# Mutating a minibinder against acetone carboxylase

A tryptophan lay on a strand of the target, acetone carboxylase from Actinomycetota, in a site it shared with a helix and with loops rich in lysine and arginine. A helical minibinder of 94 residues faced this surface. All structures and effects on binding described here came from computed models of the complex, with nothing measured.

The target sequence, possibly a single domain of the protein: MSGDRGTDAVLCSAKGCRAPARWALVWNNPKLHTPDREKVWTACDEHREQLAHHLAVRSFLRRVDPLA

The starting binder: LSAKAVDAAEALVDILAEKPDDSDAEVESMVRDMLLNLEMIDDNFNEHFLRRLFRLVIRRLRRRVSRRRYRRFRRVIRRVFRRYIRRVIRRLNQ

A model of the two together, with the target as the first chain:
């Protein structure tokens, strides 16, 4: 048993947040990534809008998927 | 450094090494966006983090590009990092 098992809850990516994530923010920076690469930030309900907005104003956000 | 920070640095180095005709403004934009993303999600976005990340980027870049391009990239990248380091220090002094 090591610490790399996938049994840990997925937490919100926001700095300092320990809430369970409810959303996957799928994004890509076209200046840094090939078009087929998808990066994911996870978000709780309280940080979903903030993190999504950050990505969207930079034209990085592709979609927001519910985790579940 | 976090896995997300290392991944971001490697992506930056890869693209700079592959696309040699980027303008200084484009390089600055790439670095700024990388740092803004990391600031949003990295718990340890402080002066120490920024200095370590800068060193990682320039060390990796030095091995991938010509001396002339390295000096140019380092100058532009350092300028952006210094701005963020000053910002972080200013927040601690509030």
């Amino acid at each position: 048993m090591s610490g790399d098992r996938g049994t840990d809850a997925v937490l919100c990516s926001a700095k300092g947040c320990r809430a369970p994530a409810r959303w996957a923010l799928v994004w890509n920076n076209p200046k840094l990534h090939t078009p087929d690469r998808e990066k994911v930030w996870t978000a709780c309900d309280e940080h979903r809008e903030q993190l999504a907005h950050h990505l969207a104003v930079r034209s990085f956000l592709r979609r927001v998927d519910p985790l579940a | 450094l976090s896995a997300k920070a290392v991944d971001a640095a490697e992506a930056l180095v890869d693209i700079l090494a592959e696309k040699p005709d980027d303008s200084d403004a484009e390089v600055e934009s790439m670095v700024r966006d990388m740092l803004l993303n990391l600031e949003m999600i990295d718990d340890n976005f402080n002066e120490h983090f920024l200095r370590r990340l800068f060193r990682l980027v320039i060390r990796r870049l030095r091995r991938r590009v010509s001396r002339r391009r390295y000096r140019r990239f380092r100058r532009v990248i350092r300028r952006v990092f210094r701005r963020y380091i000053r910002r972080v220090i200013r927040r601690l002094n509030q």

In the starting model, the binder's second helix laid Asn37, Met40 and Ile41 against that tryptophan, Trp41. Its first helix supplied Asp7, which formed salt bridges with target Arg37 and Lys39. Each mutant was made from the running best, initially this design, and compared with it.

## I41T

The complex between the target and the I41T mutant was predicted to hold together less tightly than that of the running best. Binder Ile41 had rested against target Ser13 and Trp41, and the mutant could not be placed reliably. Threonine keeps a branched shape but is smaller and polar, which may have suited the aromatic surface poorly.

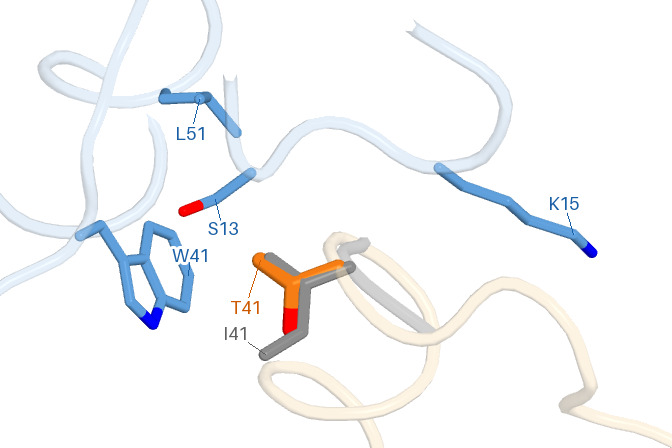
I41T, with the old side chain in gray, the new one in orange, and target Ser13, Lys15, Trp41 and Leu51 in blue. The close-ups each come from a single predicted structure, whose polar contacts are dashed; only those that persist from model to model count as bonds in the text.

## M30Q

M30Q was a predicted impairment. Binder Met30, on the second helix, had nestled against target Lys31 and Leu32. Glutamine has a similar reach but ends in an amide, so the cost may have been lost hydrophobic contact, although no dependable pose emerged to show it.

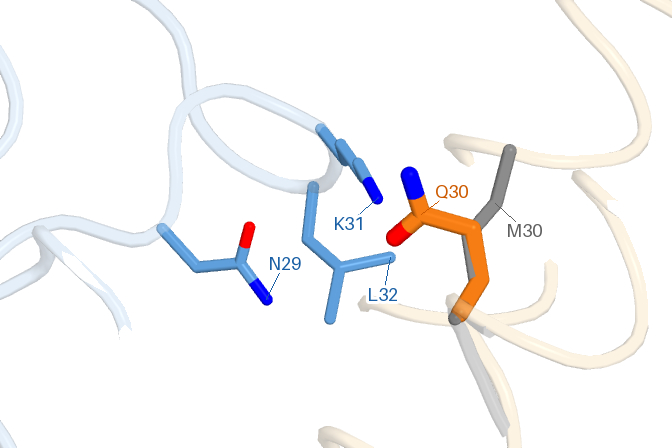
M30Q, laid onto the earlier design's pose, with target Asn29, Lys31 and Leu32.

## N37V

Under N37V, modelled binding to the target was worse. Binder Asn37 had done two jobs, lying against target Trp41 and hydrogen bonding to His54. The mutant's placement was uncertain, but a valine side chain cannot make that bond and also favors helices only weakly. The starting design remained the running best.

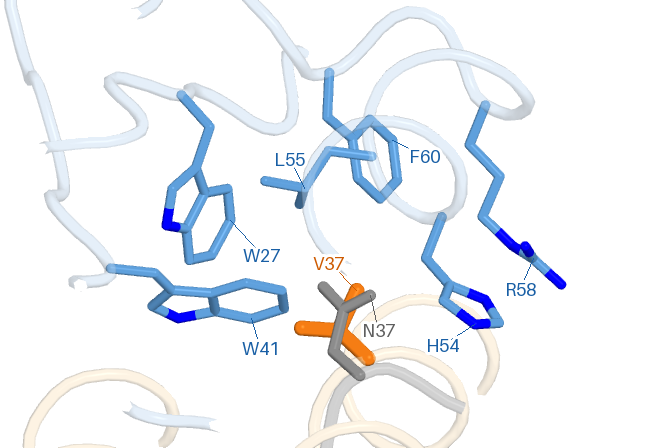
N37V among target Trp27, Trp41, His54, Leu55, Arg58 and Phe60.

## A11D

The A11D mutant was predicted to bind far more tightly than the running best. Binder Ala11, on the first helix, had only grazed target Leu32 and His33. Aspartate pressed against His33, hydrogen bonded to it, and formed salt bridges with target Arg37 and Lys39. Nearby, binder Ile15 replaced Leu12 against target Leu32. The gain probably came from placing a carboxylate within reach of a basic cluster, and A11D was carried forward.

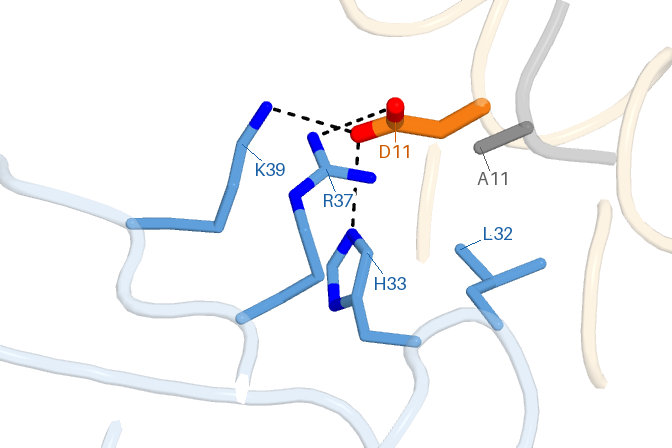
A11D beside target Leu32, His33, Arg37 and Lys39.

## M40Q and D43N

Together, M40Q and D43N were a large predicted impairment. Binder Gln40 kept methionine's backbone hydrogen bond to target Lys15 and its contact with His54, but leaned on Trp41 in place of Gln50 and Leu51. In the binder's following loop, Asn43 preserved aspartate's hydrogen bond to the backbone of target Gly16. Poorer hydrophobic packing or the loss of a negative charge could have been responsible, and the pair did not separate these causes.

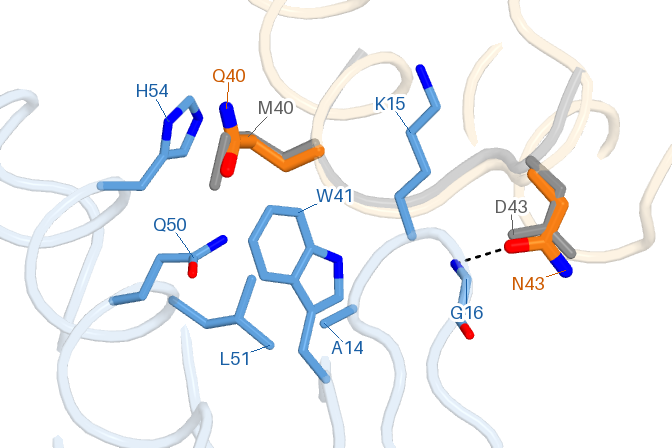
M40Q and D43N with target Lys15, Gly16, Trp41, Gln50, Leu51 and His54.

## N37I and I41V

Under N37I with I41V, computed binding was far worse. Both original binder residues had touched target Trp41, and the mutant yielded no trustworthy arrangement. Isoleucine, like valine before it, removed the group that had hydrogen bonded to target His54, but this mutant alone could not assign the loss to either mutation.

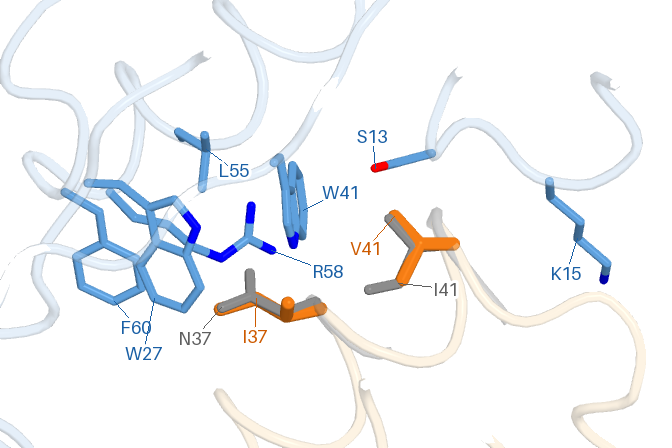
N37I and I41V with target Ser13, Lys15, Trp27, Trp41, Leu55, Arg58 and Phe60.

## L36D

The complex with the L36D mutant was predicted to be tighter than that of the running best. Binder Leu36, on the second helix, had made only glancing contact with target His54 and Arg58. Aspartate formed a salt bridge with Arg58, plausibly a better use of a position beside a positive charge. Binder Asp33 also gained a hydrogen bond to target Asn29, while binder Met30 lost contact with target Lys31. L36D joined A11D in the running best.

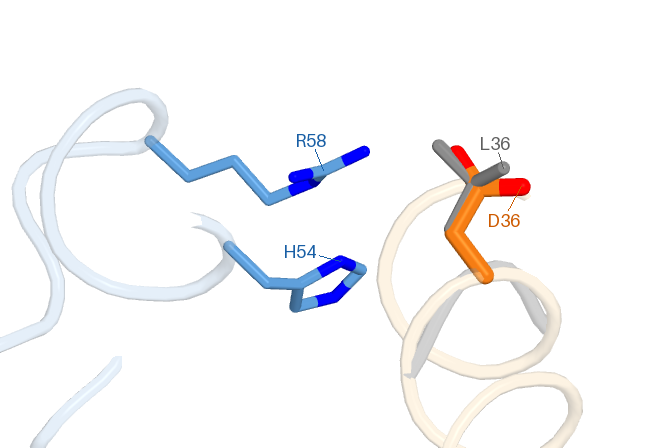
L36D facing target His54 and Arg58.

## I41D

I41D was a large computed impairment. It put a charge where binder Ile41 had met target Ser13 and Trp41, and the model could not settle on a pose. Carboxylates are costly to strip of water, and this spot presumably offered little in return.

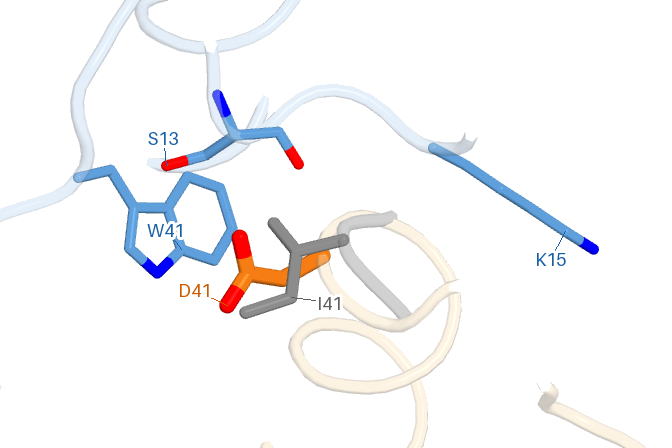
I41D near target Ser13, Lys15 and Trp41.

## D33R

Under D33R, predicted binding was far worse. Binder Asp33, on the second helix, had hydrogen bonded to target Asn29, paired with Lys31 and rested on Phe60. No reliable structure was obtained, but a long, positive side chain may have both crowded this spot and repelled the lysine.

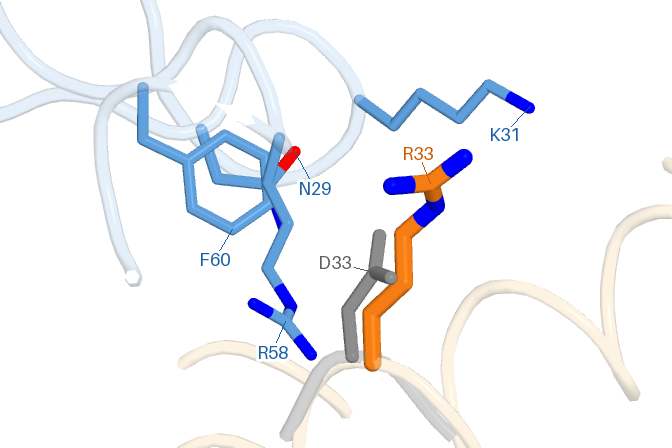
D33R with target Asn29, Lys31, Arg58 and Phe60.

## I41V

The I41V mutant was expected to bind about as tightly as the running best. Valine, one carbon smaller and still nonpolar, kept the contacts with target Ser13 and Trp41. This suggested that polarity had been the trouble with the similarly sized threonine. It also pointed to N37I in the earlier pair, although that mutant had lacked L36D. The binder kept Ile41.

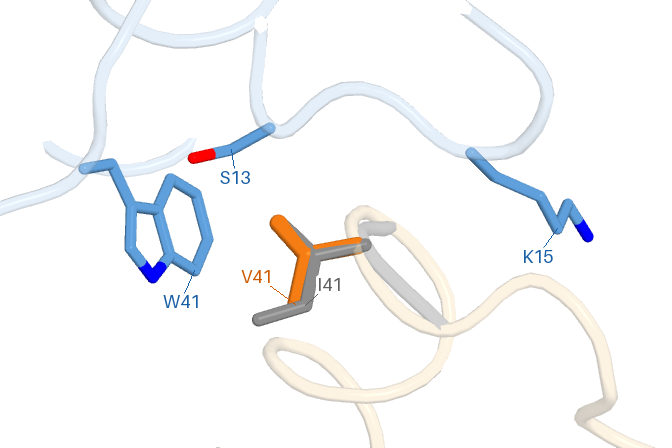
I41V beside target Ser13, Lys15 and Trp41.

## D33N

D33N was a predicted impairment. Binder Asn33 still lay on target Phe60 but lost the hydrogen bond to Asn29 and the salt bridge to Lys31. Binder Ser29 also gave up its hydrogen bond to that lysine. Because asparagine nearly matches aspartate in shape, the charge itself seemed to matter.

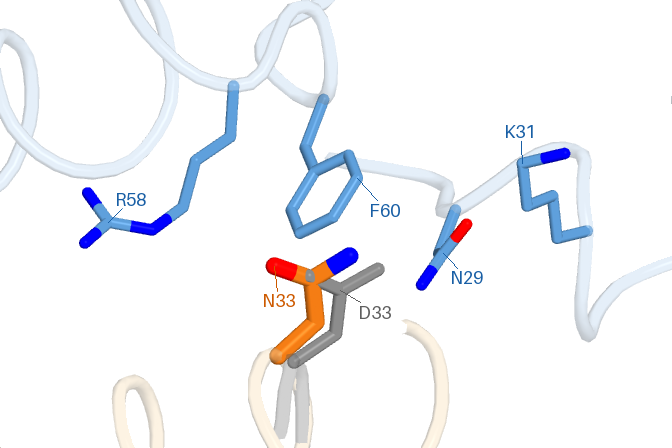
D33N with target Asn29, Lys31, Arg58 and Phe60.

## D7T

Under D7T, modelled binding was worse. Binder Asp7 had held a salt bridge with target Lys39, which the neutral threonine scarcely reached. Further off, binder Asp33 lost its polar links to target Asn29 and Lys31, though binder Met30 regained contact with the latter. The cost may therefore have been spread over both helices.

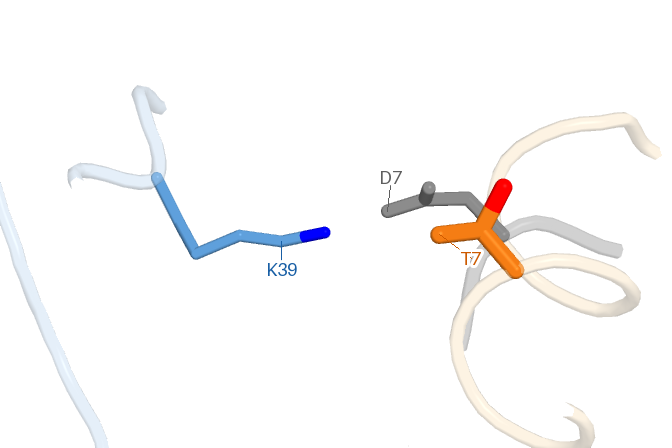
D7T next to target Lys39.

## D43P

The D43P mutant was predicted to bind about as tightly as the running best. Binder Asp43 had hydrogen bonded to the backbone of target Gly16 and formed a salt bridge with target Arg18. Proline lost both but settled against target Lys15, apparently a fair exchange in this loop. The mutation was not carried forward.

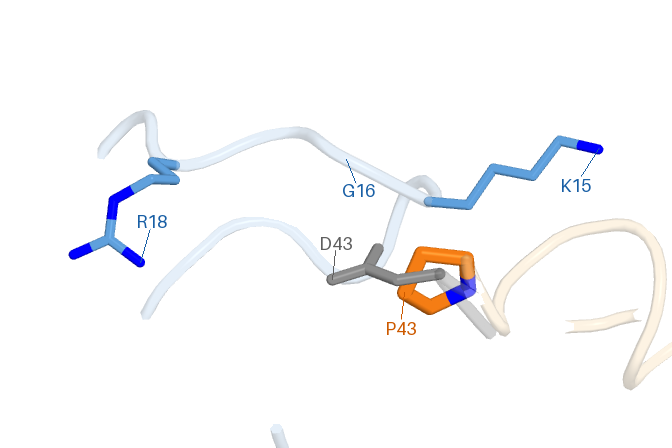
D43P with target Lys15, Gly16 and Arg18.

## N37D and F73Y

N37D with F73Y was a large predicted impairment. Binder residue 73, on the fourth helix, had no lasting contact with the target in either form. Binder Asp37 kept asparagine's contacts, added one with target Trp27 and formed a salt bridge with Arg58. Binder Asp33 also paired with that arginine and left target Phe60, while binder Asp36 lost its bridge. Binder Asp7 gained one with target Arg37.

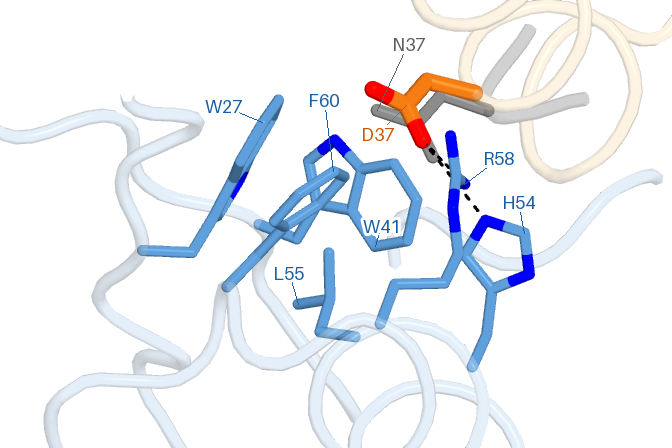
N37D with target Trp27, Trp41, His54, Leu55, Arg58 and Phe60.

## N37D

Under N37D alone, computed binding was again far worse, so the loss did not require F73Y. The same contact changes appeared, apart from the one with target Trp27. Binder Asp33, Asp36 and Asp37 may have repelled one another while competing for target Arg58, and a charge against target Trp41 may have been costly. New salt bridges were thus no guarantee of a better design.

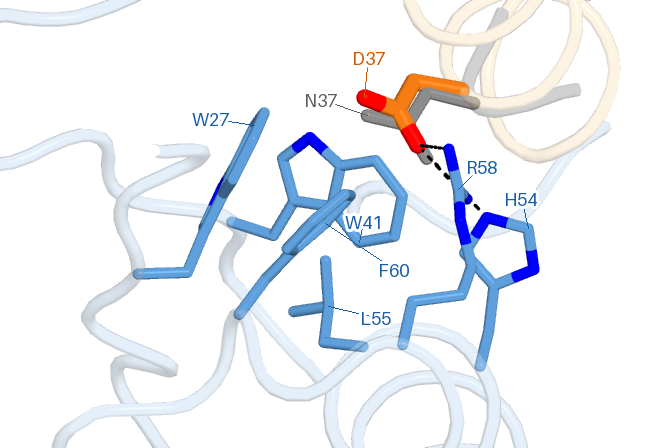
N37D among target Trp27, Trp41, His54, Leu55, Arg58 and Phe60.

## D36P

The D36P mutant was predicted to bind far less tightly than the running best. Proline merely brushed target His54 and Arg58, losing aspartate's salt bridge. Binder Met40 parted from target Gln50 and binder Asp43 from target Arg18, although binder Asp7 gained a bridge to target Arg37. Proline lacks the backbone amide hydrogen that a helix uses, so it probably disturbed the second helix as well.

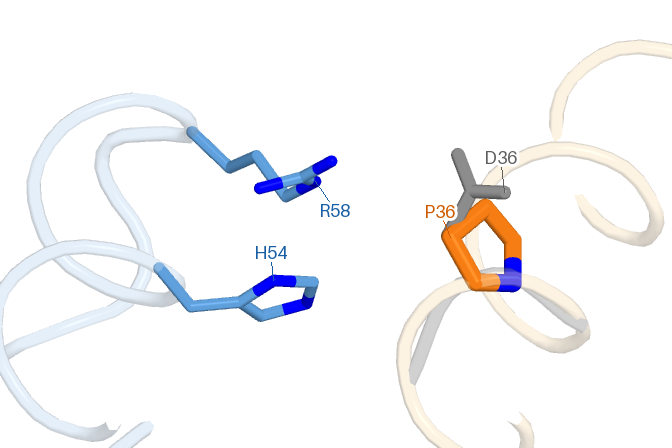
D36P facing target His54 and Arg58.

## I15A and E18R

I15A with E18R was a predicted improvement. On the binder's first helix, the smaller Ala15 still touched target Leu32. Binder Glu18 had lacked a steady partner, whereas its arginine replacement hydrogen bonded to the backbone of that leucine. Binder Asp7 gained a salt bridge with target Arg37, and binder Asp36 lost its own with target Arg58. Arginine's reach may have helped, but neither mutation was tested alone. Both were carried forward.

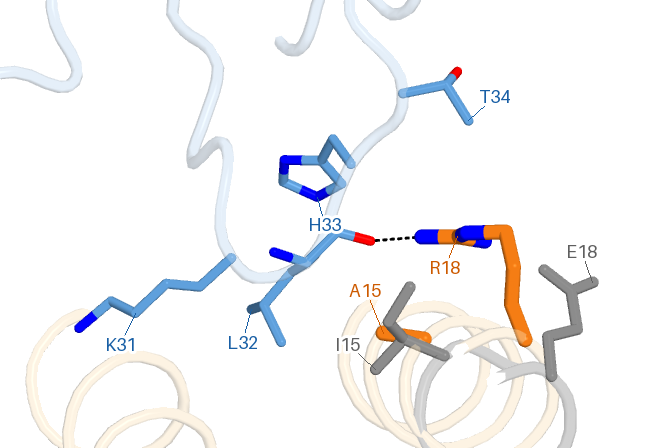
I15A and E18R with target Lys31, Leu32, His33 and Thr34.

## A11D, I15A, E18R and L36D together

The overall best design carried these four mutations and was predicted to bind far better than the start, with a confidently modelled interface.

Its sequence: LSAKAVDAAEDLVDALARKPDDSDAEVESMVRDMLDNLEMIDDNFNEHFLRRLFRLVIRRLRRRVSRRRYRRFRRVIRRVFRRYIRRVIRRLNQ

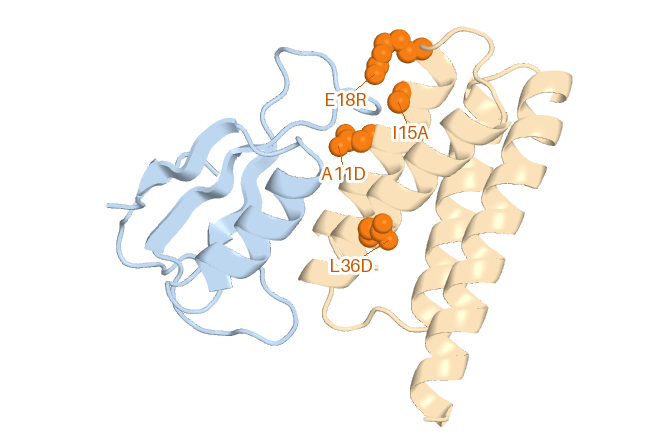
The whole final complex, with the target in pale blue, the binder in pale orange and the side chains that differ from the start as orange spheres.

## What the target wanted

The predictions favored aspartates at binder positions 7 and 11, facing target Arg37 and Lys39, and at 33, facing target Lys31. Aspartate was also preferred at binder position 36, although its salt bridge was absent from the final model. Alanine at 15 and arginine at 18 were favored as a pair beside target Leu32.

Around target Trp41, the models preferred neutral, hydrogen-bonding asparagine at binder position 37 and nonpolar isoleucine or valine at 41. Methionine suited position 30, against target Leu32, and possibly 40, which was changed only in a pair. Loop position 43 tolerated proline. The predictions argued against polar replacements at binder positions 30 and 41, removing the charge at 7 or 33, proline at 36, and either a branched hydrophobic side chain or another acid at 37.